# A nanobody on the surface of transcription initiation factor IIB

The surface covered by this nanobody was a patch of helices and connecting loops, where basic side chains lay among threonines, exposed backbone and a few hydrophobic residues. It belonged to transcription initiation factor IIB from Pezizomycotina fungi. All the structures and binding effects described here were computed, and none was measured.

The target sequence: MPKPSKKATAEATGALAAPDGYQTTTSTNAKDLCTRYCSQLGLKSQQFVKISQGLAEKVSTVGDLAGRSPLSVAAACIYMASALLGKPKSAKEISQVAGVSDGTIRTAYKYLYADREKLIEPEWIADGKGKMDNLPVS

The starting nanobody: QVQLQESGGGLVQPGGSLRLSCAASGSSISKYDPGWYRQPPGKQREWVATITTGGIIYYADSVKGRFAISRDNAKNTVYLQMNDLKPEDTAVYYCNAWYYDDDSWGQGTQVTVSS

Backbone model:
């Protein structure tokens, strides 16, 4: 009975009709995607999720990603958050869980990186949590 | 760089349907993450739908159940089927394709839903 997923989810798995079985034909928001993608990437600490979601929320009102696809937004936010917290995930790793091309993730990240001073909260780097120097230059 | 051209817009009554096409040239659309956006009169451009290179499809809440995105890589074209159209769907619809530094937009096609 699982016919339709052959193409997109290929195979590798079947978990990709939407990541972890979320509806593929309905909308979702970037904050929910951050939660799912962090889980699928093994980013267990609540800090990864909170920072990714905070970035995603800010992007809706700031910068070149405003109004863009929540998939691209969530993927790029996780790319930044994972690096910030010292457990970087590559664009390719994130692409495999999000289904968005690694090129799109890197370009969306370029926009986040350009606005990093506006986007990253002081409390995310306070007390030895995240480090700006961990961010890939883009 | 990919060049994008939208077509299929027009004037339609509430409840009607339209099918938008986005023809790509200069590069294969298959390597991009194409999507549809729209700009209602006097408002900011907003995301409508995306079909990823991995084949995952997402819709904005306002169009779910009414719109369907698809693509035909052999024709290098992305489609947006719009059903049960409402006056609030009135907007210029834009196709976007994104890959690395190539963040390409079409010129837009007008959709007007009015009785």
């Amino acid at each position: 009975m699982p016919k339709p997923s052959k193409k997109a989810t290929a195979e590798a798995t079947g978990a990709l009709a939407a990541p972890d079985g979320y509806q593929t034909t309905t909308s979702t928001n970037a904050k929910d995607l951050c939660t799912r993608y962090c889980s699928q990437l093994g980013l267990k600490s609540q800090q990864f999720v909170k920072i990714s979601q905070g970035l995603a929320e800010k992007v809706s009102t700031v910068g070149d990603l405003a109004g863009r696809s929540p998939l691209s937004v969530a993927a790029a936010c996780i790319y930044m958050a994972s690096a910030l917290l010292g457990k970087p995930k590559s664009a390719k790793e994130i692409s495999q869980v999000a289904g968005v091309s690694d090129g799109t993730i890197r370009t969306a990240y370029k926009y986040l990186y350009a606005d990093r001073e506006k986007l990253i909260e002081p409390e995310w780097i306070a007390d030895g949590k995240g480090k700006m120097d961990n961010l890939p230059v883009s | 760089q990919v060049q994008l051209q939208e077509s299929g817009g027009g004037l339609v009554q509430p409840g009607g349907s339209l099918r938008l096409s986005c023809a790509a040239s200069g590069s294969s659309i298959s390597k991009y993450d194409p999507g549809w956006y729209r700009q209602p009169p006097g408002k900011q451009r907003e995301w409508v739908a995306t079909i990823t290179t991995g084949g995952i499809i997402y819709y904005a809440d306002s169009v779910k159940g009414r719109f369907a995105i698809s693509r035909d890589n052999a024709k290098n074209t992305v489609y947006l089927q719009m059903n049960d159209l409402k006056p609030e769907d009135t907007a210029v619809y834009y196709c976007n394709a994104w890959y690395y530094d190539d963040d390409s937009w079409g010129q837009g096609t007008q959709v007007t839903v009015s009785s």

Residues are numbered sequentially along each chain, without an antibody numbering scheme. At the start, the binder's framework residues Y37, W47 and W105 gathered around target R68. D33 in CDR1 hydrogen-bonded to target S101 and T104, CDR2 lay against target L71, G99 and V100, and CDR3 followed the target helix from G103 to Y111. Each variant was made from the best design so far, called the reference, and compared with it.

## Packing positions in CDR3 and CDR2

The swap W98I in CDR3 was computed to be favorable. The tryptophan had spread across target L65, R68, T104, T107, A108 and Y111, whereas isoleucine rested only on T104 and T107. The binder shifted, and its Y100 lost a backbone hydrogen bond to target G103. These losses did not explain the gain, though a compact side chain may have sat more comfortably against the helix. This variant became the reference.

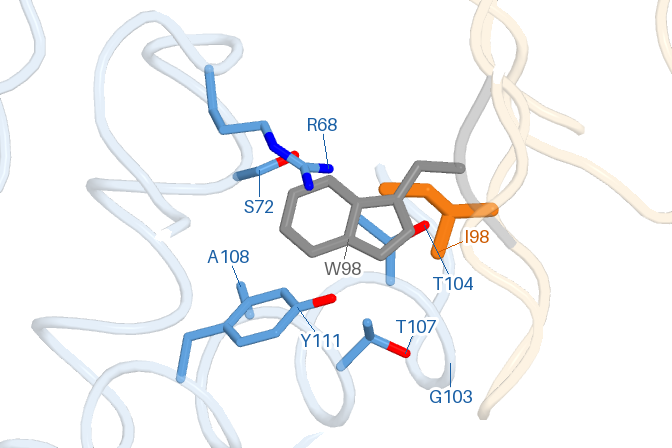
W98I near target R68, T104, T107 and Y111, with the old side chain in gray, the new one in orange and target residues in blue. Each close-up shows one of several predicted models, with close polar atoms joined by dashes; only those that persist from model to model count as bonds in the text.

T52L in CDR2 was predicted to be harmless, with no real benefit. Threonine had hydrogen-bonded to the backbone of target G99 while touching G99 and V100. Leucine kept that packing and reached target L71, but lacked the hydroxyl for the bond, and in the shifted pose binder D61 also lost a hydrogen bond to target T28. The gains and losses plausibly canceled, and T52 stayed.

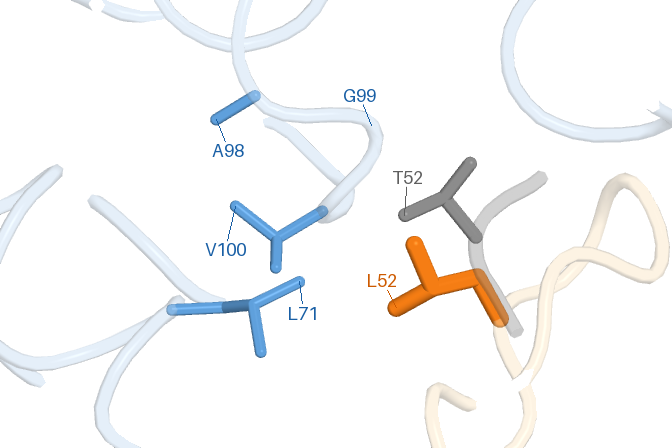
T52L beside target L71, G99 and V100.

For Y59R, also in CDR2, the predicted effect was neutral. Tyrosine had only grazed target Y22 and T28, and arginine did no more than brush Q23. The binder moved and again gave up the bond between its D61 and target T28. Neither side chain seemed to contribute much in this arrangement, and the reference was unchanged.

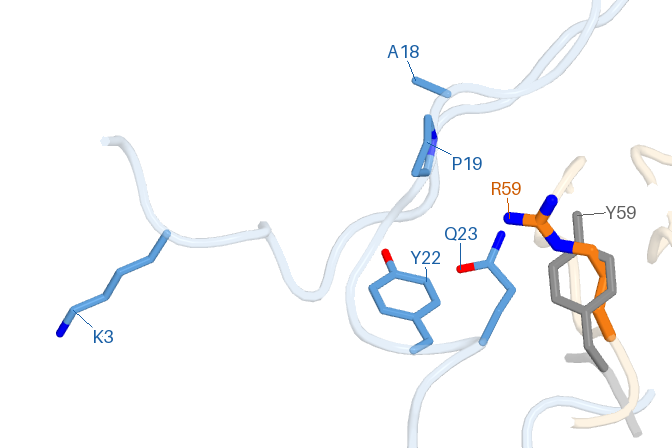
Y59R with target P19, Y22 and Q23.

Back in CDR3, the I98Y variant was predicted to bind more weakly. Tyrosine retained the contacts with target T104 and T107 and added both packing and a hydrogen bond with R68, but the pose changed and binder W47 came away from target T28. Isoleucine had now outperformed both aromatic residues, suggesting that a bulky ring here compromised the seating of the wider interface. I98 was kept.

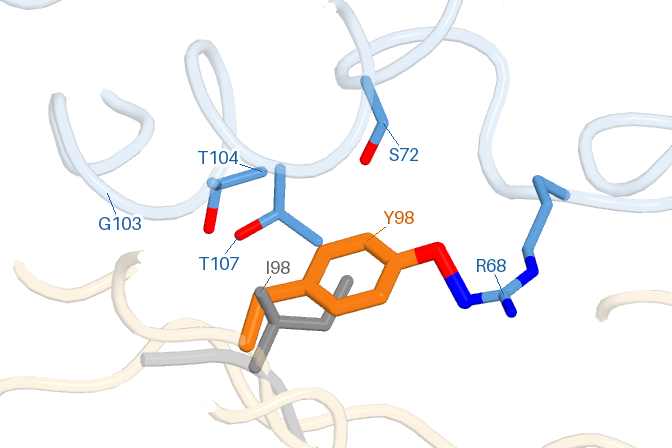
I98Y among target R68, T104 and T107.

Y58W in CDR2 came out about level by the score. Tyrosine had leaned on target L71, and tryptophan, with some movement of the binder, extended to A12 and T28 as well. The broader contact brought no predicted advantage, so the swap was not carried forward.

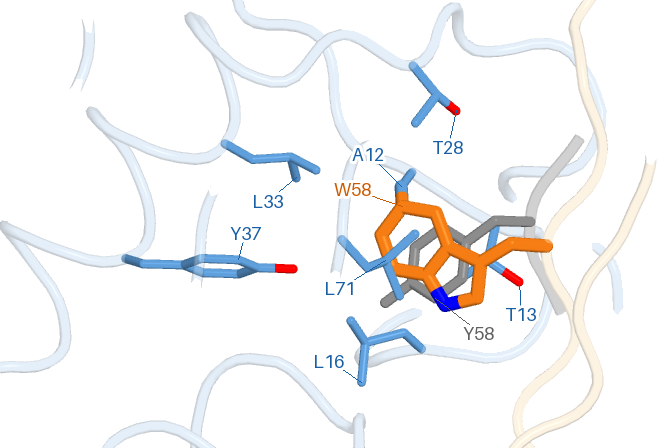
Y58W with target A12, T28 and L71.

## Polar positions across the CDRs

The predicted effect of D103E in CDR3 was strongly negative. Aspartate had formed a salt bridge with target R68, hydrogen-bonded to Y111 and rested against T107. With glutamate, the binder could not be placed reliably, leaving no new contacts to interpret. Since the charge was the same, the likely problem was the extra methylene, which would alter where the carboxylate could sit. D103 remained.

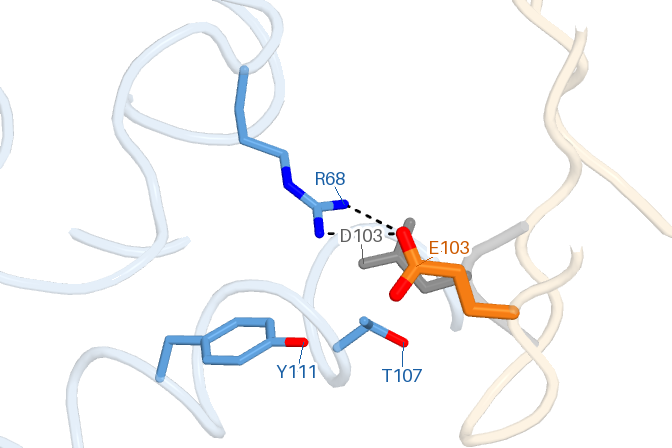
D103E with target R68, T107 and Y111.

T52R in CDR2 left predicted binding essentially unchanged. The pose adjusted, and arginine hydrogen-bonded to the target backbone at S95 instead of G99, while still lying against G99 and V100. Threonine, leucine and arginine all supplied this packing, which may be why such different residues fared alike. The reference kept its threonine.

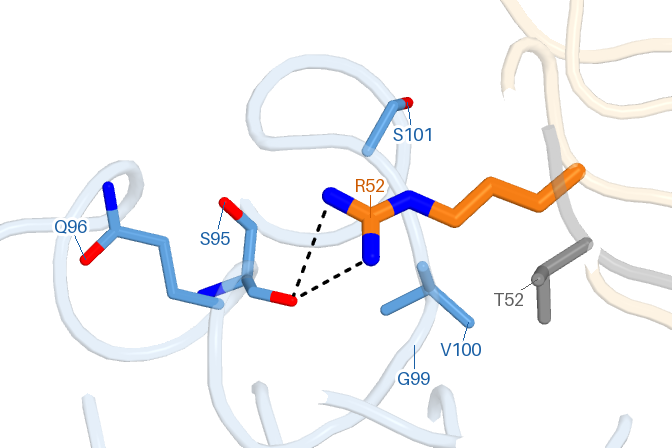
T52R beside target S95, G99 and V100.

In CDR1, D33Y was predicted to be very harmful. The aspartate had hydrogen-bonded to the backbone of target S101 and to the side chains of S101 and T104, while the tyrosine variant yielded no trustworthy binding arrangement. A small carboxylate can accept bonds from several closely spaced donors, and a large phenol probably could neither fit that space nor replace those bonds. The swap was dropped.

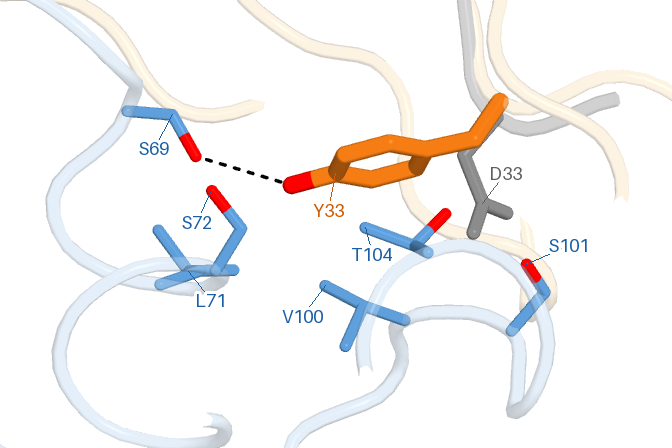
D33Y with target V100, S101 and T104.

D103T in CDR3 was computed to be highly unfavorable. As with glutamate, no dependable pose emerged. Threonine is short and polar, but has no charge with which to replace the salt bridge to target R68. Together, the two swaps suggested that this site needed both the charge and the reach of aspartate, which was retained.

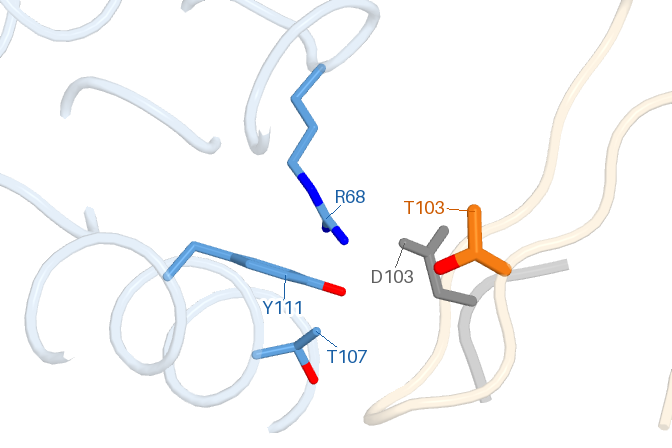
D103T with target R68, T107 and Y111.

## The CDR2 hairpin and the base of CDR3

The Y58A variant, in CDR2, was predicted to bind far more tightly. Where tyrosine had pressed on target L71, alanine made only glancing contact with T25, T28 and L71, and the binder settled into a different position. Binder I51 now met target Y22, and backbone hydrogen bonds formed from binder G54 to target G99 and from binder G55 to target Q23.

A reasonable inference was that a large ring at position 58, whether tyrosine or tryptophan, had kept CDR2 from fitting closely against the target's loops. The benefit of trimming it seemed to arise through its neighbors. This variant, carrying W98I/Y58A, became the reference.

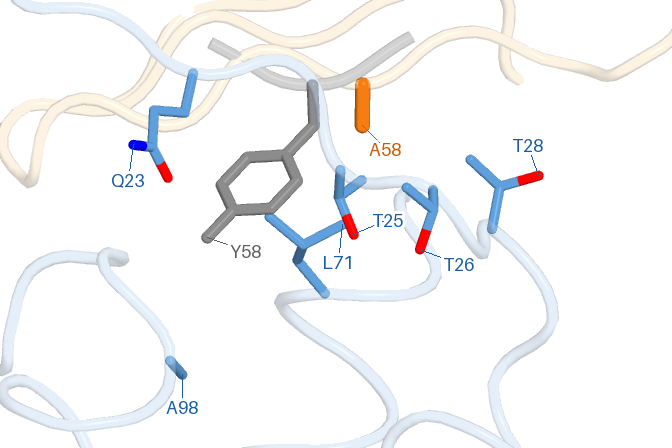
Y58A near target Q23, T25, T28 and L71.

G54M, in the CDR2 turn, was predicted to be helpful. Glycine's backbone hydrogen bond with target G99 gave way to methionine packing on G99 and V100. Binder I56 moved its contact from target L71 to G99, while binder D33 lost its packing on target V100 and binder D61 its bond to target T28. Covering this small patch with a flexible nonpolar side chain apparently outweighed the losses, and M54 joined the reference.

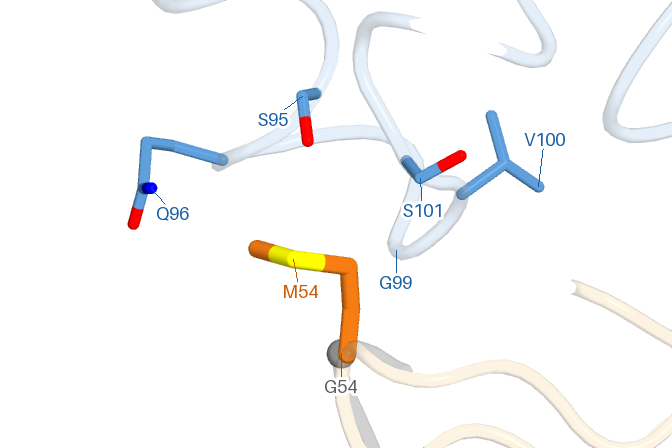
G54M beside target Q96, G99 and V100.

D103R in CDR3 was far inferior by the score. The salt bridge to target R68 and the hydrogen bond to Y111 disappeared, and arginine found no stable partner. Binder Y37 and W47 lost their hydrogen bonds to the target backbone at S69 and G67, and binder I98 left target T104, although binder Y99 gained contact with target T107. Repulsion from R68 may have unsettled the whole region, consistent with a need for a short acidic residue. The reference stood.

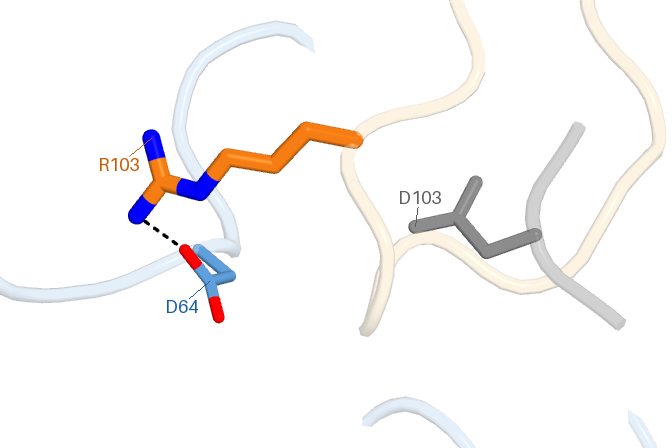
D103R near target D64, with the old binder laid onto the new pose.

## CDR2 along the target's N-terminal loop

G55Q was computed to be neither favorable nor unfavorable. Glutamine preserved the backbone hydrogen bond that glycine had made with target Q23 and added contact with G21 and Y22. There was evidently room for a side chain, but filling it offered no clear predicted gain, so G55 stayed.

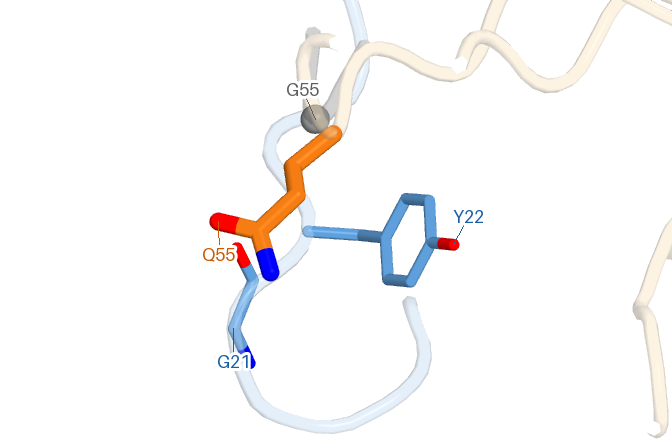
G55Q beside target G21 and Y22.

With I57T, the predicted effect was negative. Isoleucine had nestled against target P19, Y22 and T24 while its backbone paired with Q23 and T25. Threonine merely skimmed T24. Binder M54 also lost contact with target V100 and binder Y59 its backbone bond to target T28, though binder D33 gained packing on target S101. Both side chains are beta-branched, so isoleucine's larger nonpolar surface was probably what held the loop in place for backbone pairing. I57 was kept.

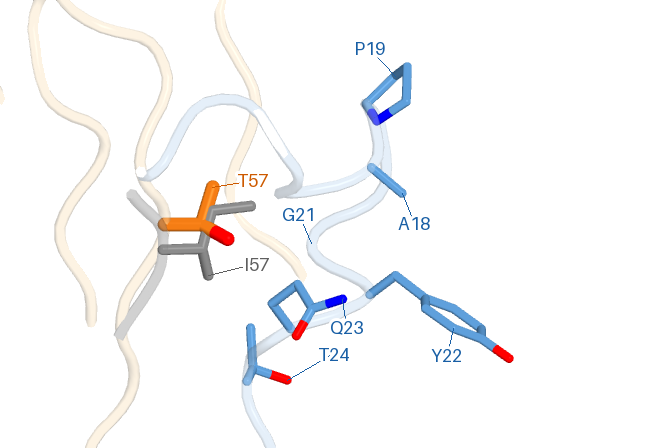
I57T with target P19, Y22, Q23 and T24.

The G55L variant was predicted to bind about as tightly as the reference. Like glutamine, leucine touched target G21 and Y22 and maintained the backbone bond to Q23, and here binder D61 also regained its bond to target T28. The similar results for glycine, glutamine and leucine implied that the backbone mattered most at this position. The swap was not adopted.

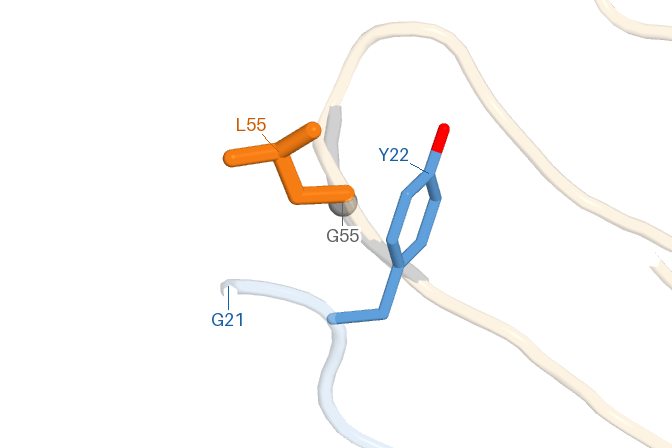
G55L beside target G21 and Y22.

## The whole interface

The best design carried W98I/Y58A/G54M. It was predicted to bind far more tightly than the starting nanobody, and its interface was modelled with confidence.

Its sequence: QVQLQESGGGLVQPGGSLRLSCAASGSSISKYDPGWYRQPPGKQREWVATITTMGIIAYADSVKGRFAISRDNAKNTVYLQMNDLKPEDTAVYYCNAIYYDDDSWGQGTQVTVSS

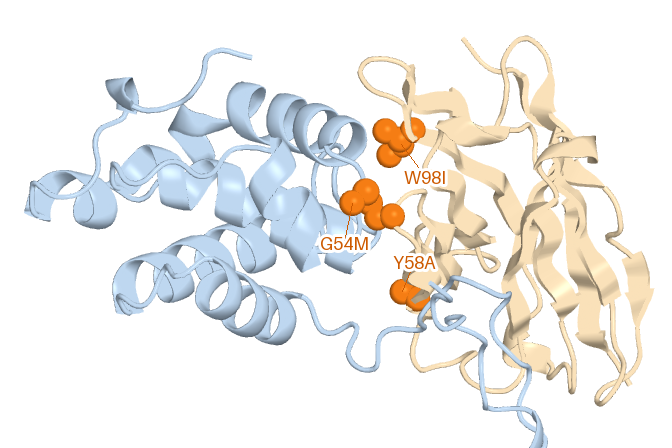
The final complex, with the target in pale blue, the binder in pale orange and the side chains changed by W98I/Y58A/G54M as orange spheres.

The predictions favored a binder with two aspartate anchors: D33 facing target S101 and T104, and D103 facing target R68 and Y111. Around them, they preferred nonaromatic hydrophobic packing, with I98 on target T104 and T107, M54 over target G99 and V100, and I57 against target P19, Y22 and T24. They also favored a small residue at binder position 58, apparently to let the CDR2 backbone pair with the target's N-terminal loop. Binder Y37, W47 and W105 around target R68, and the salt bridge from binder D101 to target K110, were present at both start and finish but were never varied.

Binder positions 52 and 55 tolerated the swaps tried, as did 59 before CDR2 resettled. The predictions argued against replacing either anchor, even with glutamate at 103, against aromatic bulk at 58 or 98, and against a smaller, polar residue at 57. On this surface, they favored side chains that let the neighboring residues fit, even when a larger one touched more of the target.